Q: The target is a type II toxin-antitoxin system RelE/ParE family toxin from Acetobacterium.

Its sequence is: MNIQYYDNKIKKICNDHSKAVKELGSQVGQRLHEVLDFINSAETLHDVSQVPAYRLHPLTGDRKGTFAIDLKKMSGFRLILIPVDDEGIEFKSNDLNVIYRTASTIILLEVTKHYD

The starting binder is a nanobody: QVQLQESGGGLVQAGESLRLSCAASGGTISNYRMGWFRQAPGKEREFVASIGRDGSNTYAMDFVKGRFTISRDNSKNTLYLQMNSLKPEDTAVYYCAAQRLDIGGDSDDIYYYWGQGTQVTVSS

Predicted starting complex, target first:
């Protein structure tokens, strides 16, 4: 898939191992880069949705139109992303089957920690 | 596809002002968040400022805050950058760019349409 970055902060975390370790710790940083390697080799979000551990899912409320991937169980860290078409437009459909089977480009927004 | 053309660059002295324009054709800028980027010799292209589709939600980098003002006139299909109190460090090729998403990120990855650039040179 084609991976694009919202800002230079997320771009550095995703492309620099020492930056990822500094920001996320060694375990979550390593998992982030493993997840990104998988996404890079995937054709569409459908391939990503088939990985149970990733728990790819849409967000609601203030984050409507964004999606999350769980990076590591028990860590609370999630990768937040927007699926877009080849013109950088988000999908108007709410049908996950359409989004997942069509999306071959994503914009990475942030890695965030969800506290329980 | 929208096509973008910058104008208004030139040679000025430090402390002077310039106003850059970006004229659009082949589409309407009202559908796009618009931004300005710049590239100095030997440096990577860097984000300067962006403005939302309706002229709200402006965002500018700290190094230009208070000196540069981004604006748009959707009726004229044109984006502007007013550059005041220019410094030699502002010397660069300035690019206008457009994105279909109305999001405030500073990465050039999310801008899909680009102008050819206009040279701004600020002498000390």
């Amino acid at each position: 898939m084609n991976i694009q970055y919202y800002d230079n902060k997320i771009k550095k975390i995703c492309n620099d191992h020492s930056k990822a370790v500094k920001e996320l710790g060694s375990q979550v940083g390593q998992r982030l880069h493993e997840v990104l390697d998988f996404i890079n080799s995937a054709e569409t979000l459908h391939d990503v949705s088939q990985v149970p551990a990733y728990r790819l899912h849409p967000l609601t409320g203030d984050r409507k139109g964004t999606f999350a991937i769980d990076l590591k169980k028990m860590s609370g860290f999630r990768l937040i992303l927007i699926p877009v078409d080849d013109e950088g437009i988000e999908f108007k459909s709410n049908d996950l089957n359409v989004i997942y089977r069509t999306a071959s480009t994503i914009i990475l927004l942030e890695v965030t920690k969800h506290y329980d | 596809q929208v096509q973008l053309q910058e104008s208004g660059g030139g040679l000025v002295q430090a402390g002077e002002s310039l106003r850059l324009s970006c004229a659009a054709s082949g589409g309407t800028i009202s559908n796009y968040r618009m931004g300005w980027f710049r590239q100095a010799p030997g440096k990577e292209r860097e984000f300067v400022a962006s403005i939302g589709r309706d002229g709200s939600n402006t965002y500018a980098m700290d190094f230009v805050k208070g000196r540069f003002t981004i604006s748009r006139d959707n009726s004229k299909n044109t984006l502007y950058l007013q550059m005041n109190s220019l410094k030699p460090e502002d010397t660069a090729v300035y690019y206008c760019a457009a994105q279909r998403l109305d999001i405030g990120g500073d990465s050039d990855d999310i801008y899909y349409y680009w102008g050819q650039g206009t040279q701004v040179t600020v002498s000390s």

A: Every structure and outcome here is a computed prediction, unconfirmed by experiment.

Q: With residues numbered sequentially along each chain, what would you anticipate from S107->F + I110->L in the binder?

A: A large predicted decline. In the binder's CDR3 loop, S107 hydrogen-bonds to the backbone of target Y5 and Y6 and touches D7, while binder I110 rests against target I107. The variant has no reliable placement on the target. A bulky phenylalanine may not fit where serine does, though this trial cannot separate the replacements. The starting sequence remains the working design.

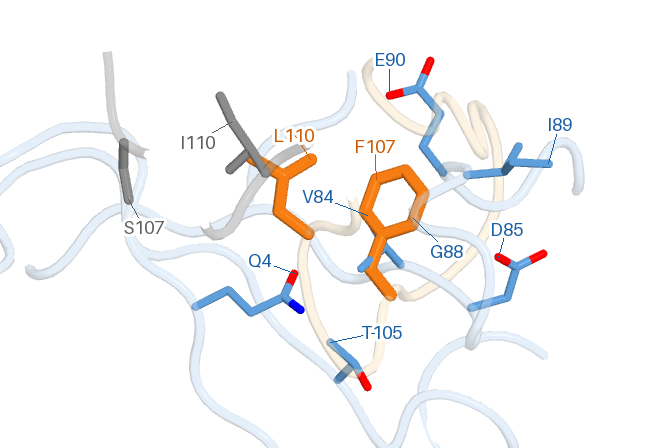
S107->F + I110->L is overlaid on the earlier pose, with old side chains gray, new ones orange, and target residues, including Q4, V84 and I89, blue. Only one of the repeated predictions is pictured each time, with dashes for its possible hydrogen bonds; the text follows the consensus of the predictions, so the two can differ.

Q: In what direction, if any, would R100->N + I110->L move binding?

A: Upward, in the prediction. Binder N100 keeps arginine's contact with target I89 and adds a hydrogen bond to the backbone of E87. Binder L110 still meets target I107 and now reaches Y6 too. The short amide, the differently branched hydrophobic side chain or both may help. Both enter the working design.

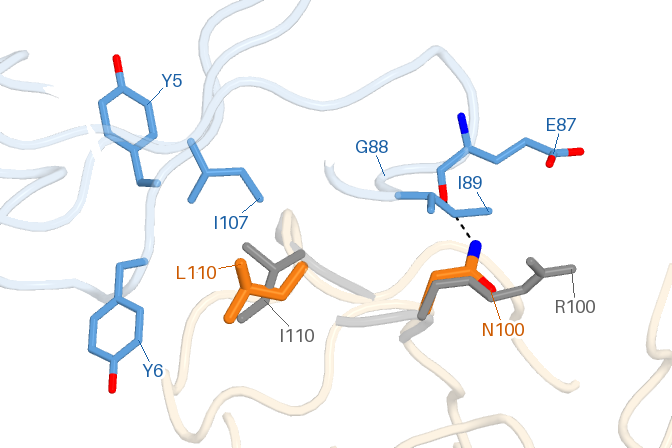
R100->N + I110->L is shown with target Y6, E87, I89 and I107.

Q: Is D106->L + S107->K beneficial, detrimental or neutral?

A: It is predicted to be strongly detrimental. Binder D106 and S107 hydrogen-bond along the target backbone at Y5, Y6 and N8, and no convincing complex emerges without them. Exposed backbone plausibly suits short polar partners better than an oily leucine or a long lysine.

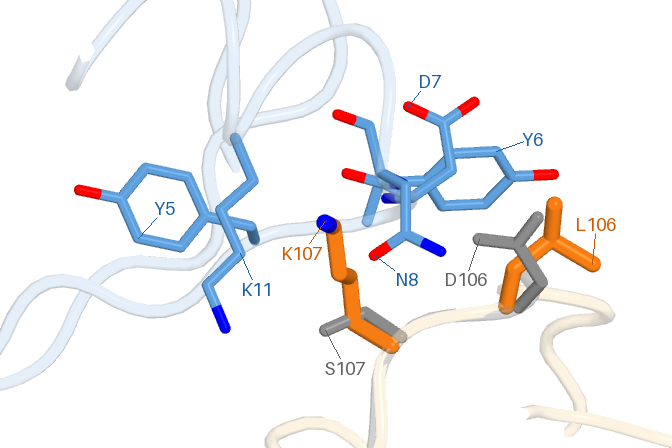
D106->L + S107->K is overlaid on the earlier pose beside target Y5, Y6, D7 and N8.

Q: What is the impact of S107->T on binding strength?

A: Predicted strength increases. Threonine keeps a hydroxyl and the hydrogen bond to the backbone of target Y5, and it lies against Y5 as well as D7. Binder D106 gains another hydrogen bond to target N8, while binder positions 105 and 107 lose their backbone hydrogen bonds to target Y6. The added methyl may give a snugger fit that outweighs those losses. T107 is carried forward.

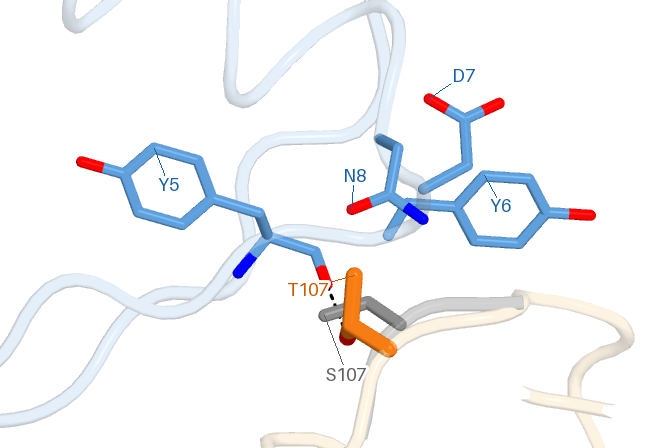
S107->T is shown with target Y5, Y6, D7 and N8.

Q: What would you expect from G105->F?

A: A steep drop in predicted binding. Binder G105 only grazes target Y6, yet the variant cannot be placed with confidence. Lost contacts do not explain this; the loop may need glycine's small size or backbone freedom.

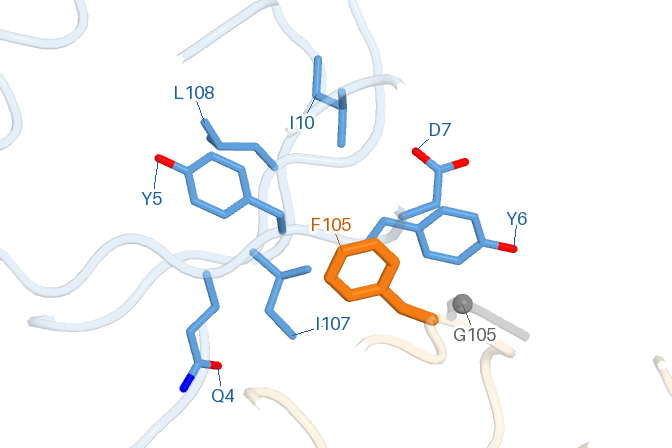
G105->F is overlaid on the earlier pose near target Y5, Y6, D7 and I107.

Q: Which way would D106->G + D109->N move binding?

A: Sharply downward, as modelled, leaving no dependable pose. Binder D106 hydrogen-bonds to target Y6 and N8, and binder D109 to the backbone of target Y5. Glycine removes one carboxylate and asparagine makes the other a neutral amide, so either could disturb this network.

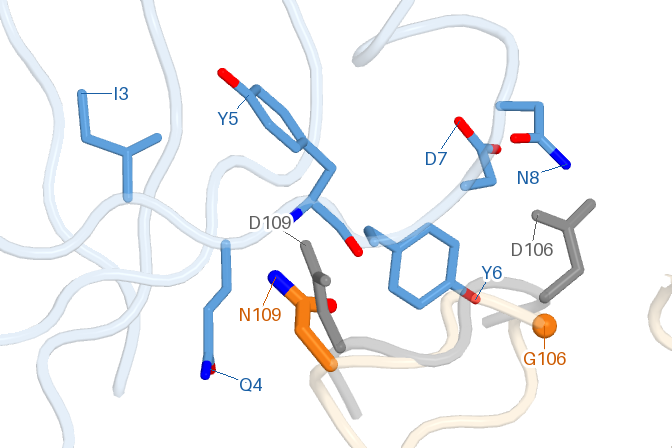
D106->G + D109->N is overlaid on the earlier pose beside target Q4, Y5, Y6 and N8.

Q: Which label fits D109->L + Y112->T: beneficial, detrimental or neutral?

A: Highly detrimental, by prediction. Binder D109 touches target Q4 while bonding to Y5, and binder Y112 hydrogen-bonds to target Q4 and leans on E87 and G88. Leucine's side chain cannot hydrogen-bond and threonine lacks tyrosine's reach, either of which might explain why no clear binding position remains.

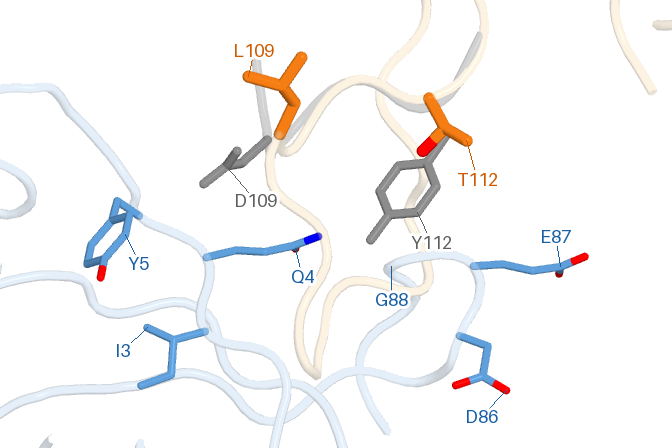
D109->L + Y112->T is overlaid on the earlier pose near target Q4, Y5, E87 and G88.

Q: How does I103->L + G104->P affect binding strength?

A: Computed strength rises. Binder L103 keeps the contact with target Y6 and extends to I82. Binder P104 trades glycine's backbone hydrogen bond to target Y6 for packing against it, and binder T107 now touches target N8. Leucine may fill this hydrophobic patch better and proline may steady the loop, but their shares are unknown. The working design takes both.

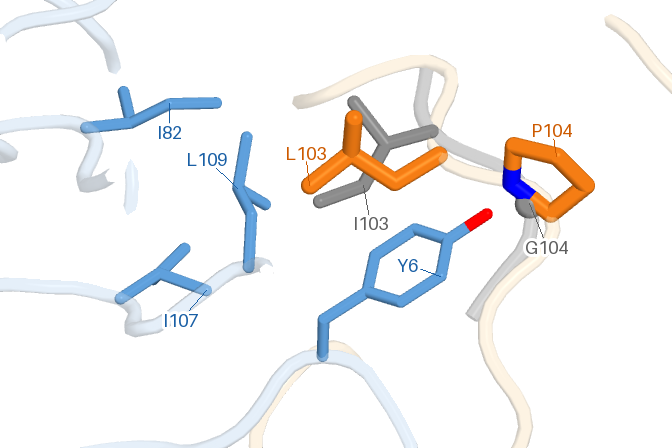
I103->L + G104->P is shown with target Y6, I82, I107 and L109.

Q: What outcome would you anticipate for Y112->H + Y113->R?

A: A major predicted decline, with no trustworthy pose. Binder Y112 bridges target Q4, E87 and G88, whereas binder Y113 has no stable target contact. That points toward position 112, though the pair alone cannot establish it.

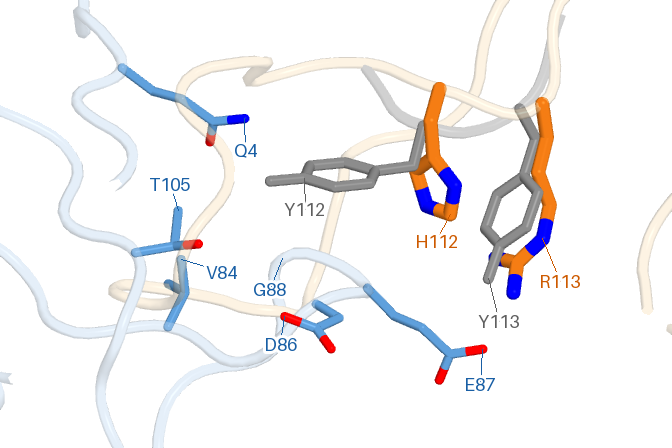
Y112->H + Y113->R is overlaid on the earlier pose near target Q4, E87 and G88.

Q: In what direction would Y112->H alone move binding?

A: Far downward in the prediction, so this replacement is enough to lose a reliable pose. Histidine is aromatic and polar but shorter, and probably cannot reach target Q4 while covering E87 and G88.

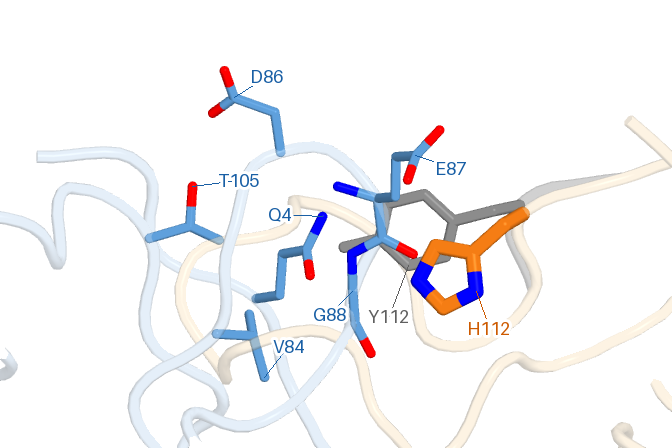
Y112->H is overlaid on the earlier pose near target Q4, E87 and G88.

Q: Would you call D109->W beneficial, detrimental or neutral?

A: Severely detrimental, as computed, with the binder's placement left uncertain. Aspartate can accept a hydrogen bond from the backbone of target Y5. Tryptophan's large ring offers no such acceptor and may crowd target Q4.

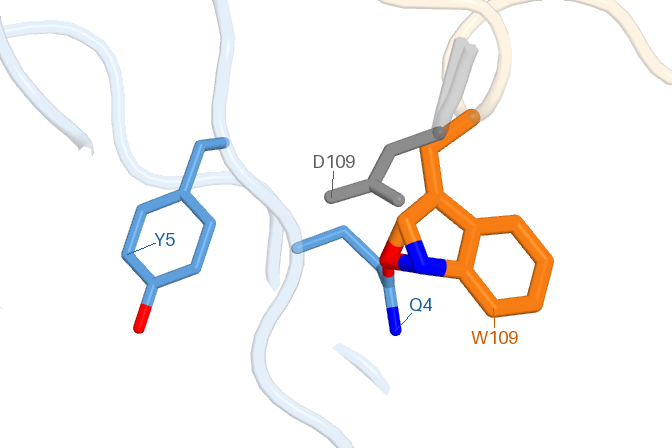
D109->W is shown with target Q4 and Y5.

Q: What does L101->F + L110->M do to binding strength?

A: Predicted strength falls greatly. Binder L101 rests on target E90, and binder L110 on target Y6 and I107. Both replacements stay hydrophobic, yet no credible complex results, suggesting that shape matters at one or both sites.

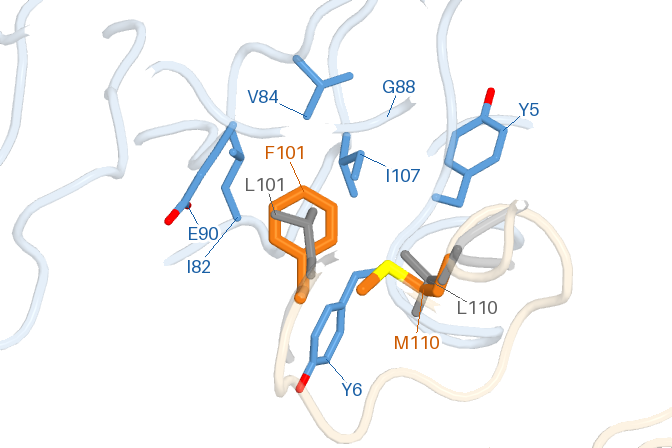
L101->F + L110->M is shown with target Y6, E90 and I107.

Q: If you tried G105->A, what would you expect?

A: A large loss of predicted binding, again without a settled pose. Glycine's faint contact with target Y6 hardly accounts for it. Since even a methyl fares as badly as phenylalanine, the loop may adopt a turn that favors glycine.

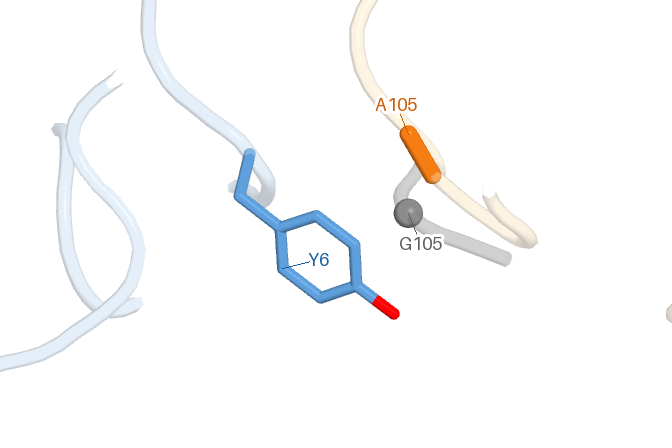
G105->A is shown with target Y6.

Q: Which way would G105->F + Y112->V take binding?

A: Steeply downward, as modelled, with no reliable placement. G105->F has already proved costly alone in an earlier prediction. Valine also lacks the ring and hydroxyl that binder Y112 offers target Q4, E87 and G88, but its own cost is not isolated.

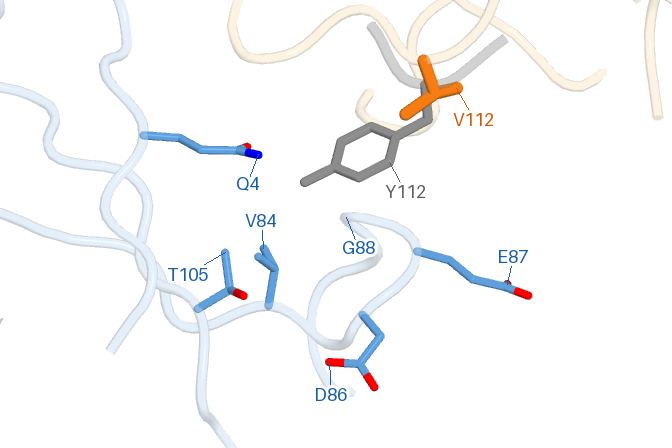
Y112->V is shown with target Q4, E87 and G88.

Q: Is N100->R + L103->I beneficial, detrimental or neutral?

A: Detrimental, in the prediction. Restoring these starting residues removes the hydrogen bond to the backbone of target E87 and the contact with I82. Binder P104 also loses its packing against target Y6, although binder Y112 gains packing against target Q4. This supports keeping N100 and L103 together, without showing which matters more.

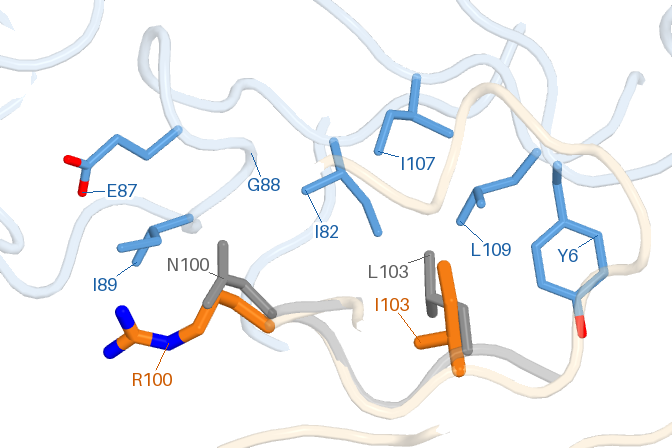
N100->R + L103->I is shown with target Y6, I82, E87 and I89.

Q: What impact does L101->P have on binding strength?

A: Expected strength decreases sharply. Leucine's contact with target E90 disappears, proline finds no lasting partner, and the binder sits differently on the target. Proline's constrained backbone may redirect CDR3.

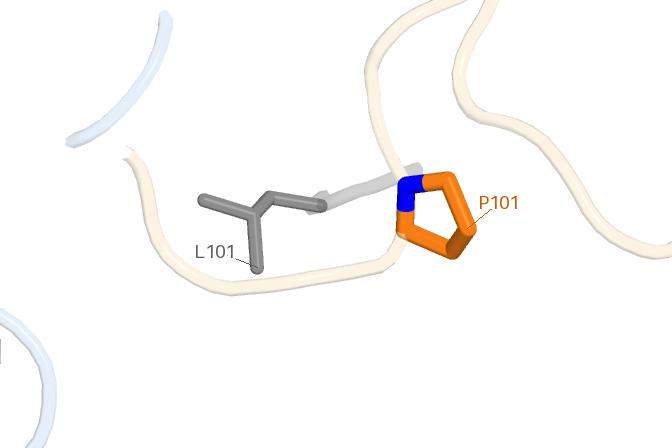
L101->P is shown with the old binder overlaid on the new pose and no target residue near enough to draw.

Q: What would you anticipate from N100->H + L110->W?

A: A large computed decline. Binder H100 still touches target I89 but lacks the hydrogen bond to E87, while binder W110 retains target Y6 and I107. Elsewhere, binder L103 loses target I82 and binder D106 loses a hydrogen bond to target N8, although binder D109 gains a backbone hydrogen bond to target Q4. The larger rings may nudge the loop out of its close fit.

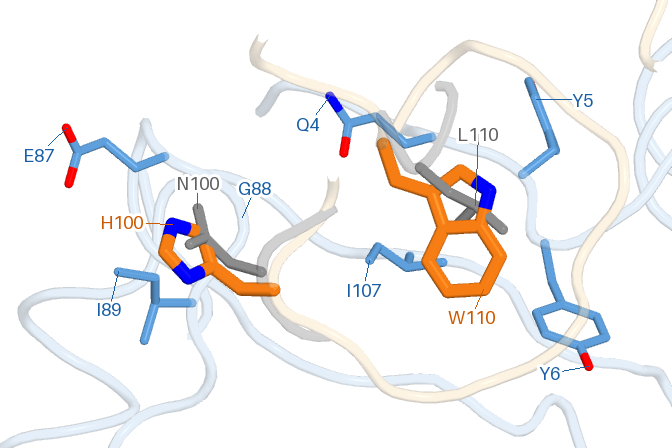
N100->H + L110->W is shown with target Y6, E87, I89 and I107.

Q: In what direction, if any, would Y113->I move binding?

A: Far downward, by prediction. Neither side chain contacts the target consistently, but the binder shifts: L103 leaves target I82, T107 stops packing against target Y5, and D106 loses a hydrogen bond to target N8. Y113 may support the loop's shape from outside the interface.

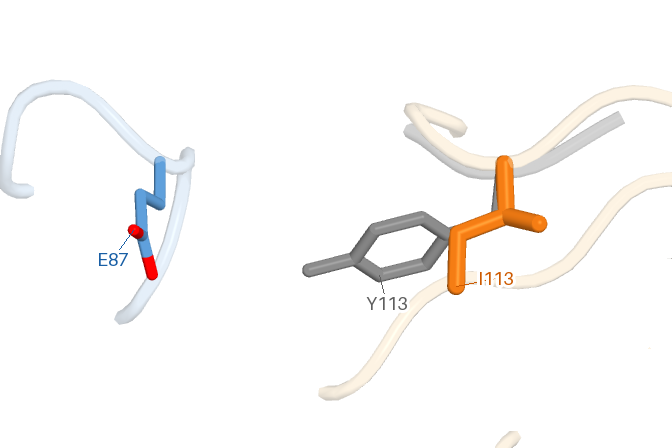
Y113->I is shown with target E87.

Q: How would you label T107->V + D109->G: beneficial, detrimental or neutral?

A: Strongly detrimental, as predicted. Binder V107 touches target Y5, Y6, D7 and N8 but has no hydroxyl, and binder G109 only brushes target Q4. Both hydrogen bonds to the backbone of target Y5 vanish, as does one from binder D106 to target N8. Packing apparently cannot substitute for these polar links.

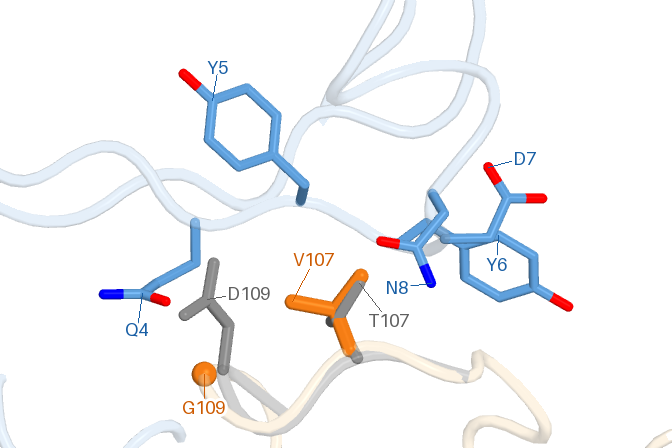
T107->V + D109->G is shown with target Q4, Y5, Y6, D7 and N8.

Q: Which design comes out best overall?

A: The working design carrying R100->N + I103->L + G104->P + S107->T + I110->L. Its predicted binding is far better than the starting design's, and its interface is modelled with moderate confidence.

Its sequence is: QVQLQESGGGLVQAGESLRLSCAASGGTISNYRMGWFRQAPGKEREFVASIGRDGSNTYAMDFVKGRFTISRDNSKNTLYLQMNSLKPEDTAVYYCAAQNLDLPGDTDDLYYYWGQGTQVTVSS

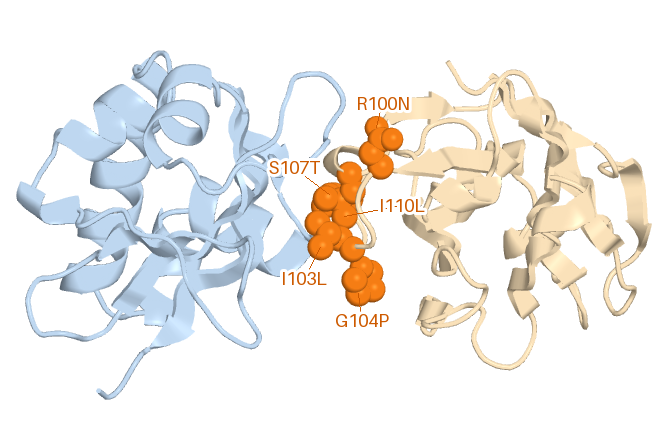
The whole final complex shows the target in pale blue and the binder in pale orange, with side chains that differ from the start as orange spheres.

Q: What does this target want from a binder?

A: The predictions favor a CDR3 that follows target Q4 through N8 with short polar side chains: D106, T107 and D109, all hydrogen-bonding to the target backbone. Beside them, hydrophobic binder residues L103, P104 and L110 cover target Y6, with the leucines also reaching target I82 and I107. Binder N100, L101 and Y112 hold the target loop from E87 to E90, supplying an amide for a backbone hydrogen bond, an aliphatic side chain for packing, and a tyrosine long enough to bond to target Q4 as well.

The predictions also favor keeping binder G105 and Y113, despite their scant contact. They disfavor proline at 101, tryptophan at 109 and histidine at 112. Less certainly, because those replacements come in pairs, they argue against bulkier side chains at 100, 101, 107 and 110, and against removing the polar groups at 106 and 107.